Biochemist: What surface does this 91-residue minibinder cover on its target, the preprotein translocase subunit SecB from Oxalobacteraceae?

The target sequence is: MLQIKPVKFRLKALEIADASDVDLELGDKKLSLSVEALRITDNLVEIALHLRLLHDEGMGMKVNYAVEFEVKNEKVAEFIVTDETLQDTFMQVNAPAIAYPFLRAFVATVCTNSGLNPLMLPPVNFQAMFNARQKNGPVPAQKSAIIEVN

The starting binder is: SRKLTTEELIEKFMKKAREVVEEFRNGEISKKQLINKLENILIYAASALRKLRRQSLKEYKIWKEKVKELYKSFKGDLGEKKYREFERMLN

A model of the two together, with the target as the first chain:
């Protein structure tokens, strides 16, 4: 069984501007979230959360928020992350679920400090996102599912 | 490529709103999709209108009225309650 431990939290990118000036590509949705997993070293994985958000007060936001995880396998003394590891539910479900509350807090803070009504991101079912990817067949490594919030 | 003026951007959003309503009338999207799409377009248009207000109060008043009249023409598609919600977003 894989063991994961968050070791670093990092905002990789933030864009916030008038919604009319930002290409959000949201259609009928208020937000889109995707997950990207990247191997950093033999035992270190970065989980990046890519958020596109339309705030009701007319601001658009794009966020790339990342958490680095130390990865171990309790049955392997010198475990090395592989492409198969990146597609495991620990990386595609558990790690994003640990990272997501930090993105939620960040977005709320950005809204408050930007003169906007506070916005709490909704709960996300990362297991459902993963299951949907599996039903649609193989996808490129590190490609992530998009969620809807209405 | 040439960047749109604020007025041209508002006109683009108005065109998109008309297209969405036509899709609904043709049975291509659900009522829930219609409402959600029109709400988002209205948020984008309102954002552009605030920008226009900073540029020219005269043009702001003209274009705000154009957007209001357009959404008023969608009242039958939206229903009275949802139309009133959108009307408040423009005030």
């Amino acid at each position: 069984m894989l063991q994961i431990k968050p070791v670093k939290f990092r905002l990789k990118a933030l864009e916030i501007a008038d919604a009319s000036d930002v290409d959000l590509e949201l259609g009928d949705k208020k937000l889109s979230l995707s997950v990207e997993a990247l191997r950093i070293t033999d035992n270190l994985v970065e989980i990046a959360l890519h958020l596109r958000l339309l705030h009701d007060e007319g601001m658009g936001m794009k966020v790339n928020y990342a958490v680095e995880f130390e990865v171990k396998n309790e049955k392997v003394a010198e475990f090395i992350v592989t492409d198969e590891t990146l597609q495991d539910t620990f990386m595609q479900v558990n790690a994003p679920a640990i990272a997501y509350p930090f993105l939620r807090a960040f977005v709320a803070t950005v809204c408050t400090n930007s003169g906007l009504n506070p916005l709490m991101l909704p709960p996300v079912n990362f297991q459902a996102m993963f299951n949907a990817r599996q039903k649609n067949g193989p996808v490129p490594a590190q490609k992530s599912a998009i969620i809807e919030v209405n | 490529s040439r960047k749109l003026t604020t007025e041209e951007l508002i006109e683009k959003f108005m065109k998109k709103a008309r297209e969405v309503v036509e899709e609904f009338r043709n049975g291509e999207i659900s009522k829930k999709q219609l409402i959600n799409k029109l709400e988002n377009i209205l948020i984008y248009a309102a954002s552009a209108l605030r920008k226009l207000r900073r540029q020219s109060l005269k043009e702001y008043k003209i274009w705000k009225e154009k957007v209001k009249e357009l959404y008023k023409s969608f009242k039958g598609d939206l229903g009275e309650k949802k139309y009133r919600e959108f009307e408040r977003m423009l005030n």

Structural biologist: It covers a largely acidic patch formed by target residues from Asp18 to Lys30 and from Leu54 to Gly58. The binder's second helix makes most of the contacts, with help from its first. All structures and changes in binding here come from computation, not measurement.

Biochemist: The first step is I43T with S47Y. Binder Ile43 rests against target Leu54 and Asp56, while binder Ser47 hydrogen-bonds to the target backbone at Ala19, Ser20 and Gly58. Should I expect a boost in binding?

Structural biologist: No, expect a steep decline from the baseline, meaning the best design so far. No reliable pose emerges. Tyrosine may be too bulky so near the target backbone, though threonine also gives up hydrophobic surface.

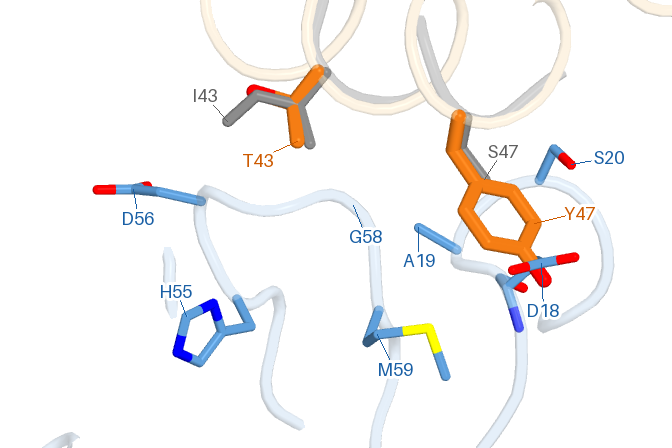
S47Y and I43T are overlaid on the earlier pose near target Ala19, Ser20 and Asp56, with old side chains gray, new ones orange and target residues blue. Throughout, dashed lines are the polar contacts of just the one model drawn; the text goes by what most predictions agree on, which may be fewer bonds.

Biochemist: E39D shortens the binder glutamate that forms a salt bridge with target Lys30, and S47E replaces that backbone-binding serine. Should this variant bind worse than the baseline?

Structural biologist: Yes, far worse in the prediction, with no trustworthy placement. Aspartate may fall short of the lysine, and glutamate could crowd the serine's site.

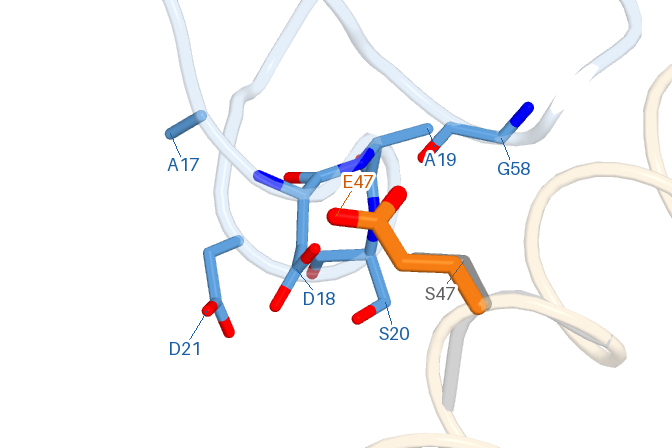
S47E is overlaid on the earlier pose beside target Ala19, Ser20 and Gly58.

Biochemist: Binder Leu9, in the first helix, touches target Ser20, and binder Lys51 pairs with target Asp21. Is L9E with K51N expected to keep, gain or lose binding?

Structural biologist: It is likely to lose a great deal. The new contacts are uncertain, but adding an acid and removing a base probably both work against this acidic patch.

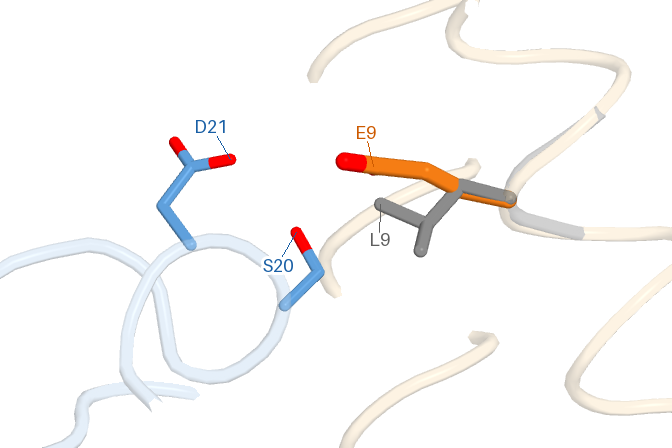
L9E is shown on the earlier pose near target Ser20 and Asp21.

Biochemist: Next come E39T and N40V. Binder Glu39 pairs with target Lys30, while binder Asn40 hydrogen-bonds to that lysine and the target backbone at Gly27 and Lys29. Should binding improve?

Structural biologist: No, expect a large drop, without a dependable pose. Valine's side chain cannot make the amide's hydrogen bonds, and threonine cannot make a salt bridge. Either loss could matter.

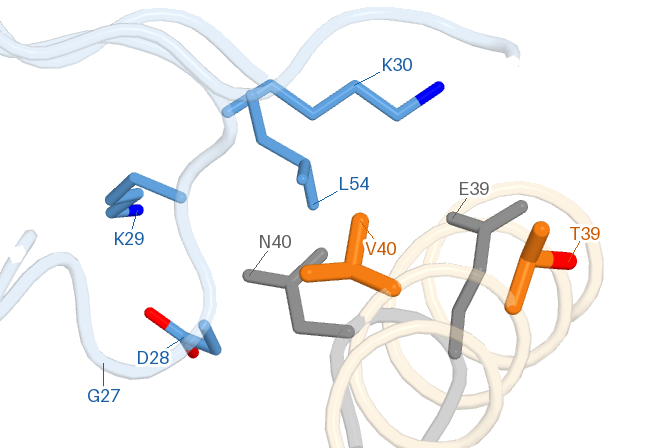
N40V and E39T appear with target Gly27, Lys29, Lys30 and Leu54.

Biochemist: Binder Asn36 contacts target Asp28 and hydrogen-bonds to target Asn150. Should N36D bind worse when combined with E39R, which replaces the partner of target Lys30?

Structural biologist: Yes, predicted binding is far below the baseline, and the arrangement is unresolved. Both swaps could bring like charges together: acid beside target Asp28 and base beside target Lys30.

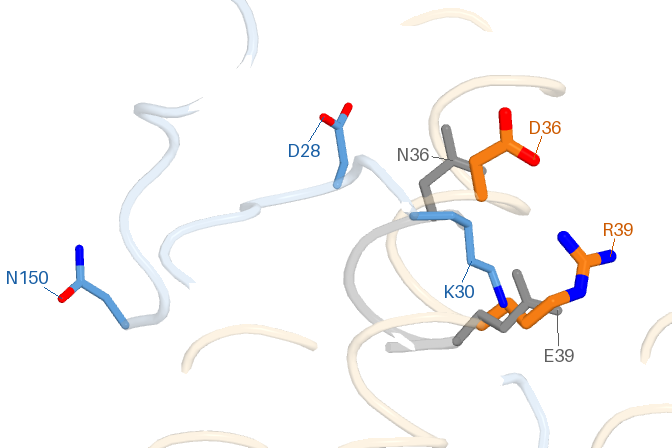
N36D and E39R appear with target Asp28, Lys30 and Asn150.

Biochemist: K37D changes a binder lysine lying against target Asp28, and S47Q changes the serine bonded to target Ala19 and Ser20. Is binding kept, gained or lost?

Structural biologist: Much is likely lost, and no convincing complex emerges. I suspect repulsion from target Asp28, crowding by glutamine, or both.

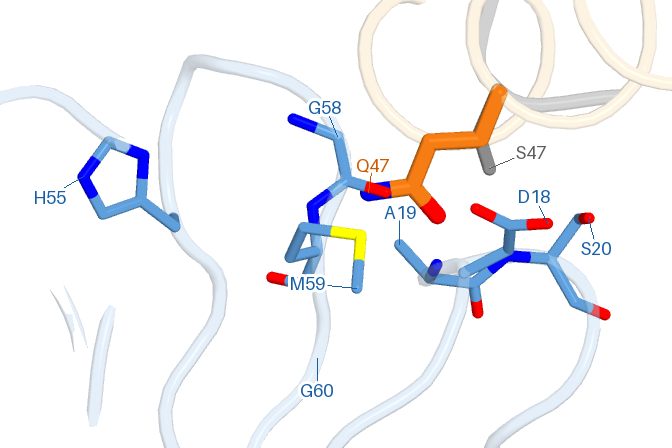
S47Q is laid onto the earlier pose near target Ala19, Ser20 and Gly58.

Biochemist: Binder Arg50 only grazes target Glu57 and Gly58, whereas binder Glu39 has its salt bridge. Should I expect E39P with R50D to strengthen binding?

Structural biologist: No, expect a severe decline, with the pose left uncertain. Proline removes the charge and may distort the second helix, while aspartate could repel target Glu57.

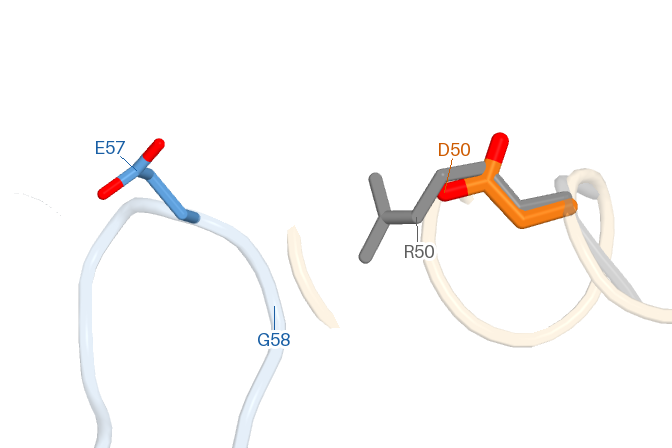
R50D is overlaid on the earlier pose beside target Glu57 and Gly58.

Biochemist: N40P replaces the binder asparagine bonded to the target's Gly27 loop, and Y44E replaces a ring nestled against target Ala19, Leu24 and Leu54. Should this pair fall below the baseline?

Structural biologist: Yes, far below in predicted binding, with no reliable contacts to inspect. Proline probably costs hydrogen bonds and helix regularity, and glutamate trades aromatic packing for negative charge near an acidic surface.

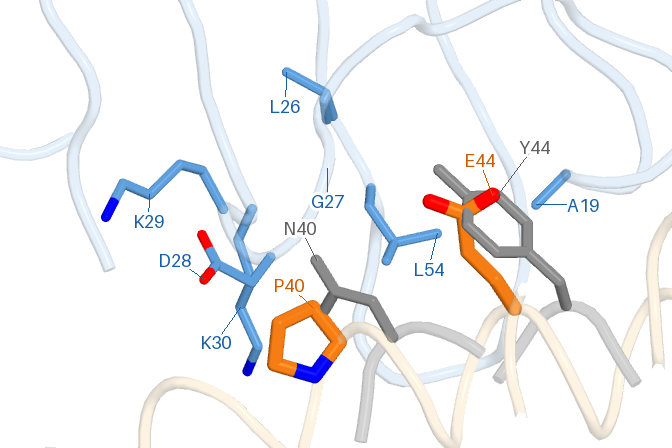
N40P and Y44E appear with target Ala19, Gly27, Lys29 and Leu54.

Biochemist: What about K37M with Y44H, replacing the lysine against target Asp28 and that same tyrosine? Would binding hold, rise or fall?

Structural biologist: It is likely to fall. Binder Met37 touches target Gly27 and Asp28. Binder His44 keeps target Ala19 and Leu54 but misses Leu24, and binder Ser47 loses its bond to target Gly58. The smaller ring may give up packing without adding hydrogen bonds, though neither swap is isolated.

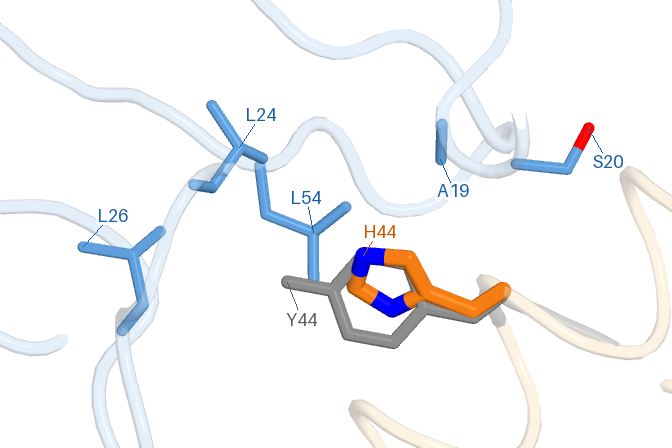
Y44H is shown with target Ala19, Leu24 and Leu54.

Biochemist: Binder Gln33 just brushes target Asp28, and binder Glu39 pairs with target Lys30. Should Q33E with E39Q boost binding?

Structural biologist: No, expect a decline, so the starting design remains the baseline. Binder Glu33 puts a negative charge near target Asp28, while binder Gln39 keeps only a hydrogen bond to target Lys30. Both plausibly weaken electrostatic attraction.

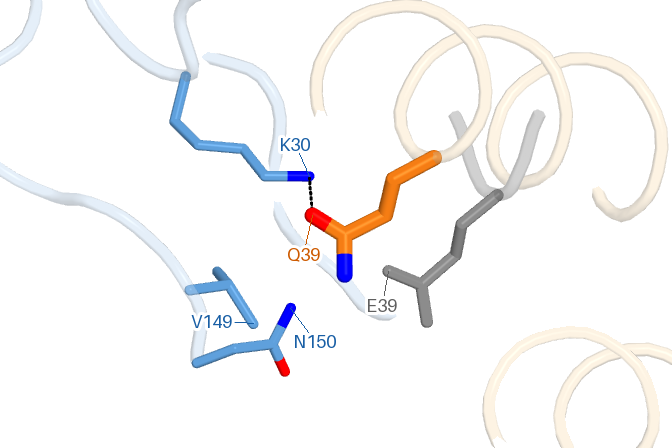
E39Q is shown with target Lys30, Val149 and Asn150.

Biochemist: In the binder's second helix, A48G trims an alanine that lightly touches target Ser20, and R54D replaces an arginine paired with target Asp18. Should this variant bind worse than the baseline?

Structural biologist: Yes, it is predicted to bind far worse, and its placement is unclear. Reversing the charge probably turns attraction to target Asp18 into repulsion, though this step cannot separate that from any effect of the glycine.

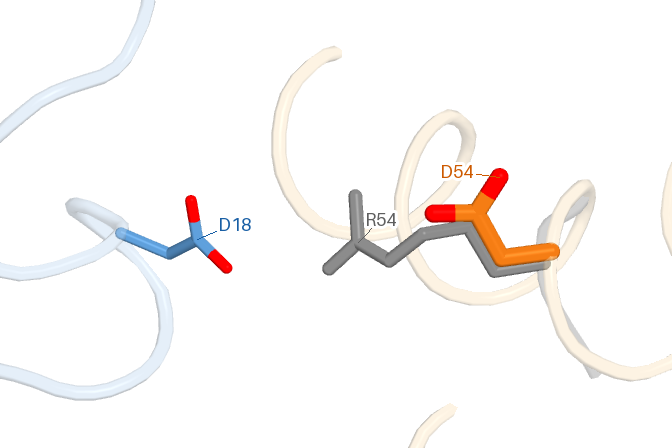
R54D is overlaid on the earlier pose beside target Asp18.

Biochemist: L9K replaces the binder leucine against target Ser20, and R50Q replaces the arginine skimming target Glu57 and Gly58. Is this variant expected to keep, gain or lose binding?

Structural biologist: It is likely to gain binding, and both swaps enter the baseline. Binder Lys9 hydrogen-bonds to the backbone of target Ser20 and forms a salt bridge with target Asp21. Binder Gln50 makes no lasting contact. A helpful positive charge at position 9 would fit the decline with glutamate there, but the swaps come together, so neither can take the credit alone.

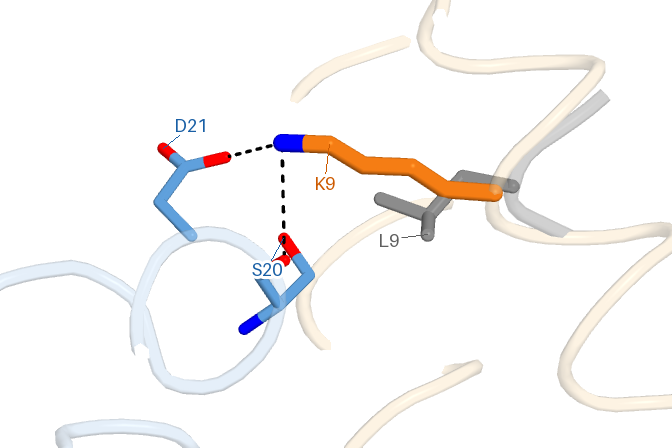
L9K is shown with target Ser20 and Asp21.

Biochemist: On that baseline, binder Tyr44 lies against target Ala19 and Leu54, and binder Ala48 still grazes target Ser20. Should I expect Y44R with A48G to boost binding?

Structural biologist: Yes, a boost is likely, and both swaps are carried forward. Binder Arg44 stays against target Ala19 and hydrogen-bonds to the target backbone at Ala19 and Val22. Binder Ser47 now rests on target Ala19, and binder Lys51 on target Asp18. In exchange, binder Lys9 loses its bond to the backbone of target Ser20, and binder Ser47 its bond to target Gly58.

Arginine's long side chain can donate hydrogen bonds to backbone carbonyls, and its charge may suit the acidic surroundings. Glycine might let the helix settle closer, but it also appears in the much poorer variant with R54D, and its own contribution is unknown.

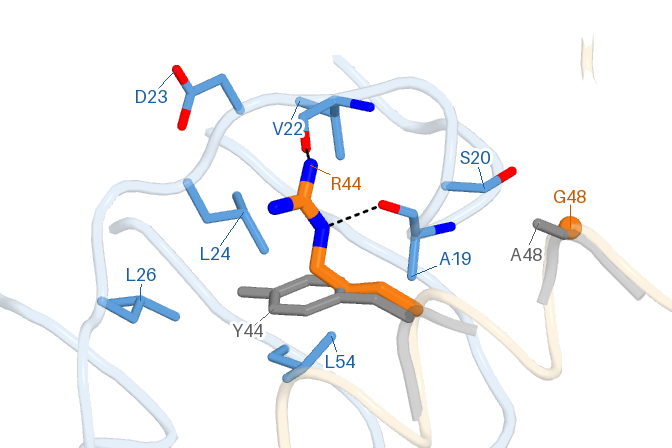
Y44R and A48G appear with target Ala19, Ser20, Val22 and Leu54.

Biochemist: S47D replaces the binder serine bonded to the backbone of target Ala19 and Ser20. K51V replaces the lysine that touches target Asp18 and pairs with target Asp21. Should the combination bind worse?

Structural biologist: Yes, the computed result is far worse than the baseline, with no credible pose. Aspartate lacks serine's hydroxyl donor and brings negative charge toward the target's acids, while valine cannot keep the salt bridge. Either could account for the drop.

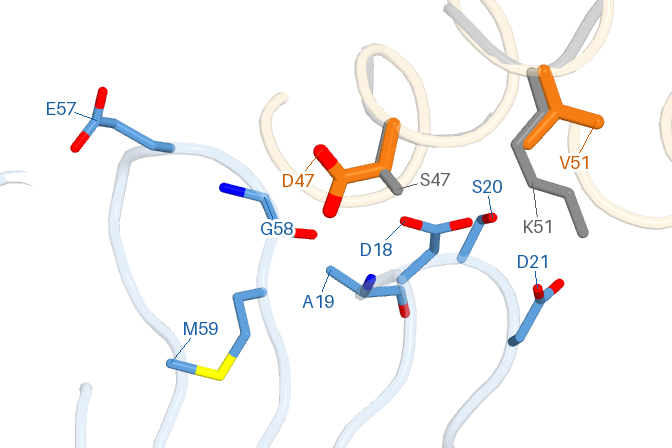
S47D and K51V are laid onto the earlier pose near target Asp18, Ala19, Ser20 and Asp21.

Biochemist: Binder Phe13, in the first helix, sits against target Ser20, which binder Gly48 only just reaches. Would F13Y with G48Q be expected to keep, gain or lose binding?

Structural biologist: It is likely to lose heavily, so the baseline stands. There are no dependable contacts to explain why. Both swaps add bulk near target Ser20, which makes crowding a possibility.

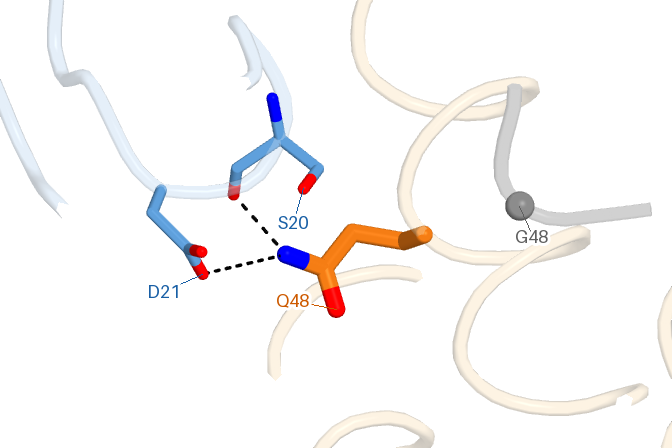
G48Q is shown with target Ser20 and Asp21.

Biochemist: Which design comes out best overall?

Structural biologist: The one carrying L9K, Y44R, A48G and R50Q. It is predicted to bind far better than the starting design, and its interface is modelled with confidence.

Its sequence is: SRKLTTEEKIEKFMKKAREVVEEFRNGEISKKQLINKLENILIRAASGLQKLRRQSLKEYKIWKEKVKELYKSFKGDLGEKKYREFERMLN

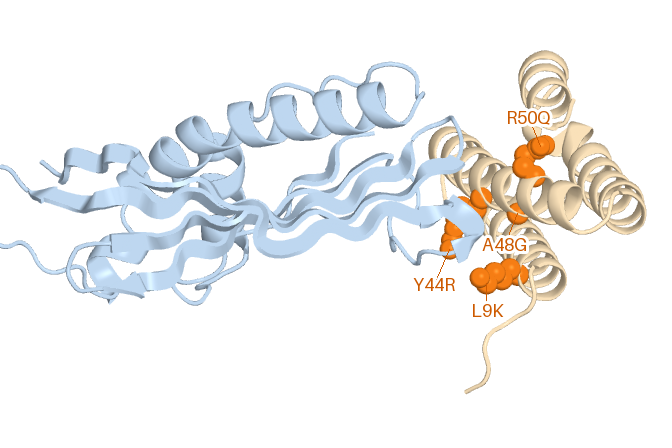
The whole final complex is shown with the target pale blue, the binder pale orange and the side chains that differ from the start as orange spheres.

Biochemist: What does this target want from a binder, then?

Structural biologist: The predictions favor matched charges: binder Lys9 and Lys51 facing target Asp21, binder Arg54 facing target Asp18, and binder Glu39 facing target Lys30. They also favor hydrogen-bond donors for the target's backbone, namely asparagine at binder position 40, arginine at 44 and a small serine at 47. Binder Phe13 and Ile43 supply packing against target Ser20 and Leu54 respectively, and binder Asn36 and Lys37 lie along target Asp28.

They argue against new acids facing the target's acidic residues, larger side chains at binder positions 47 and 48, prolines in the second helix, and giving up the salt bridges. Because every step changes two residues, each preference at a single position remains an inference.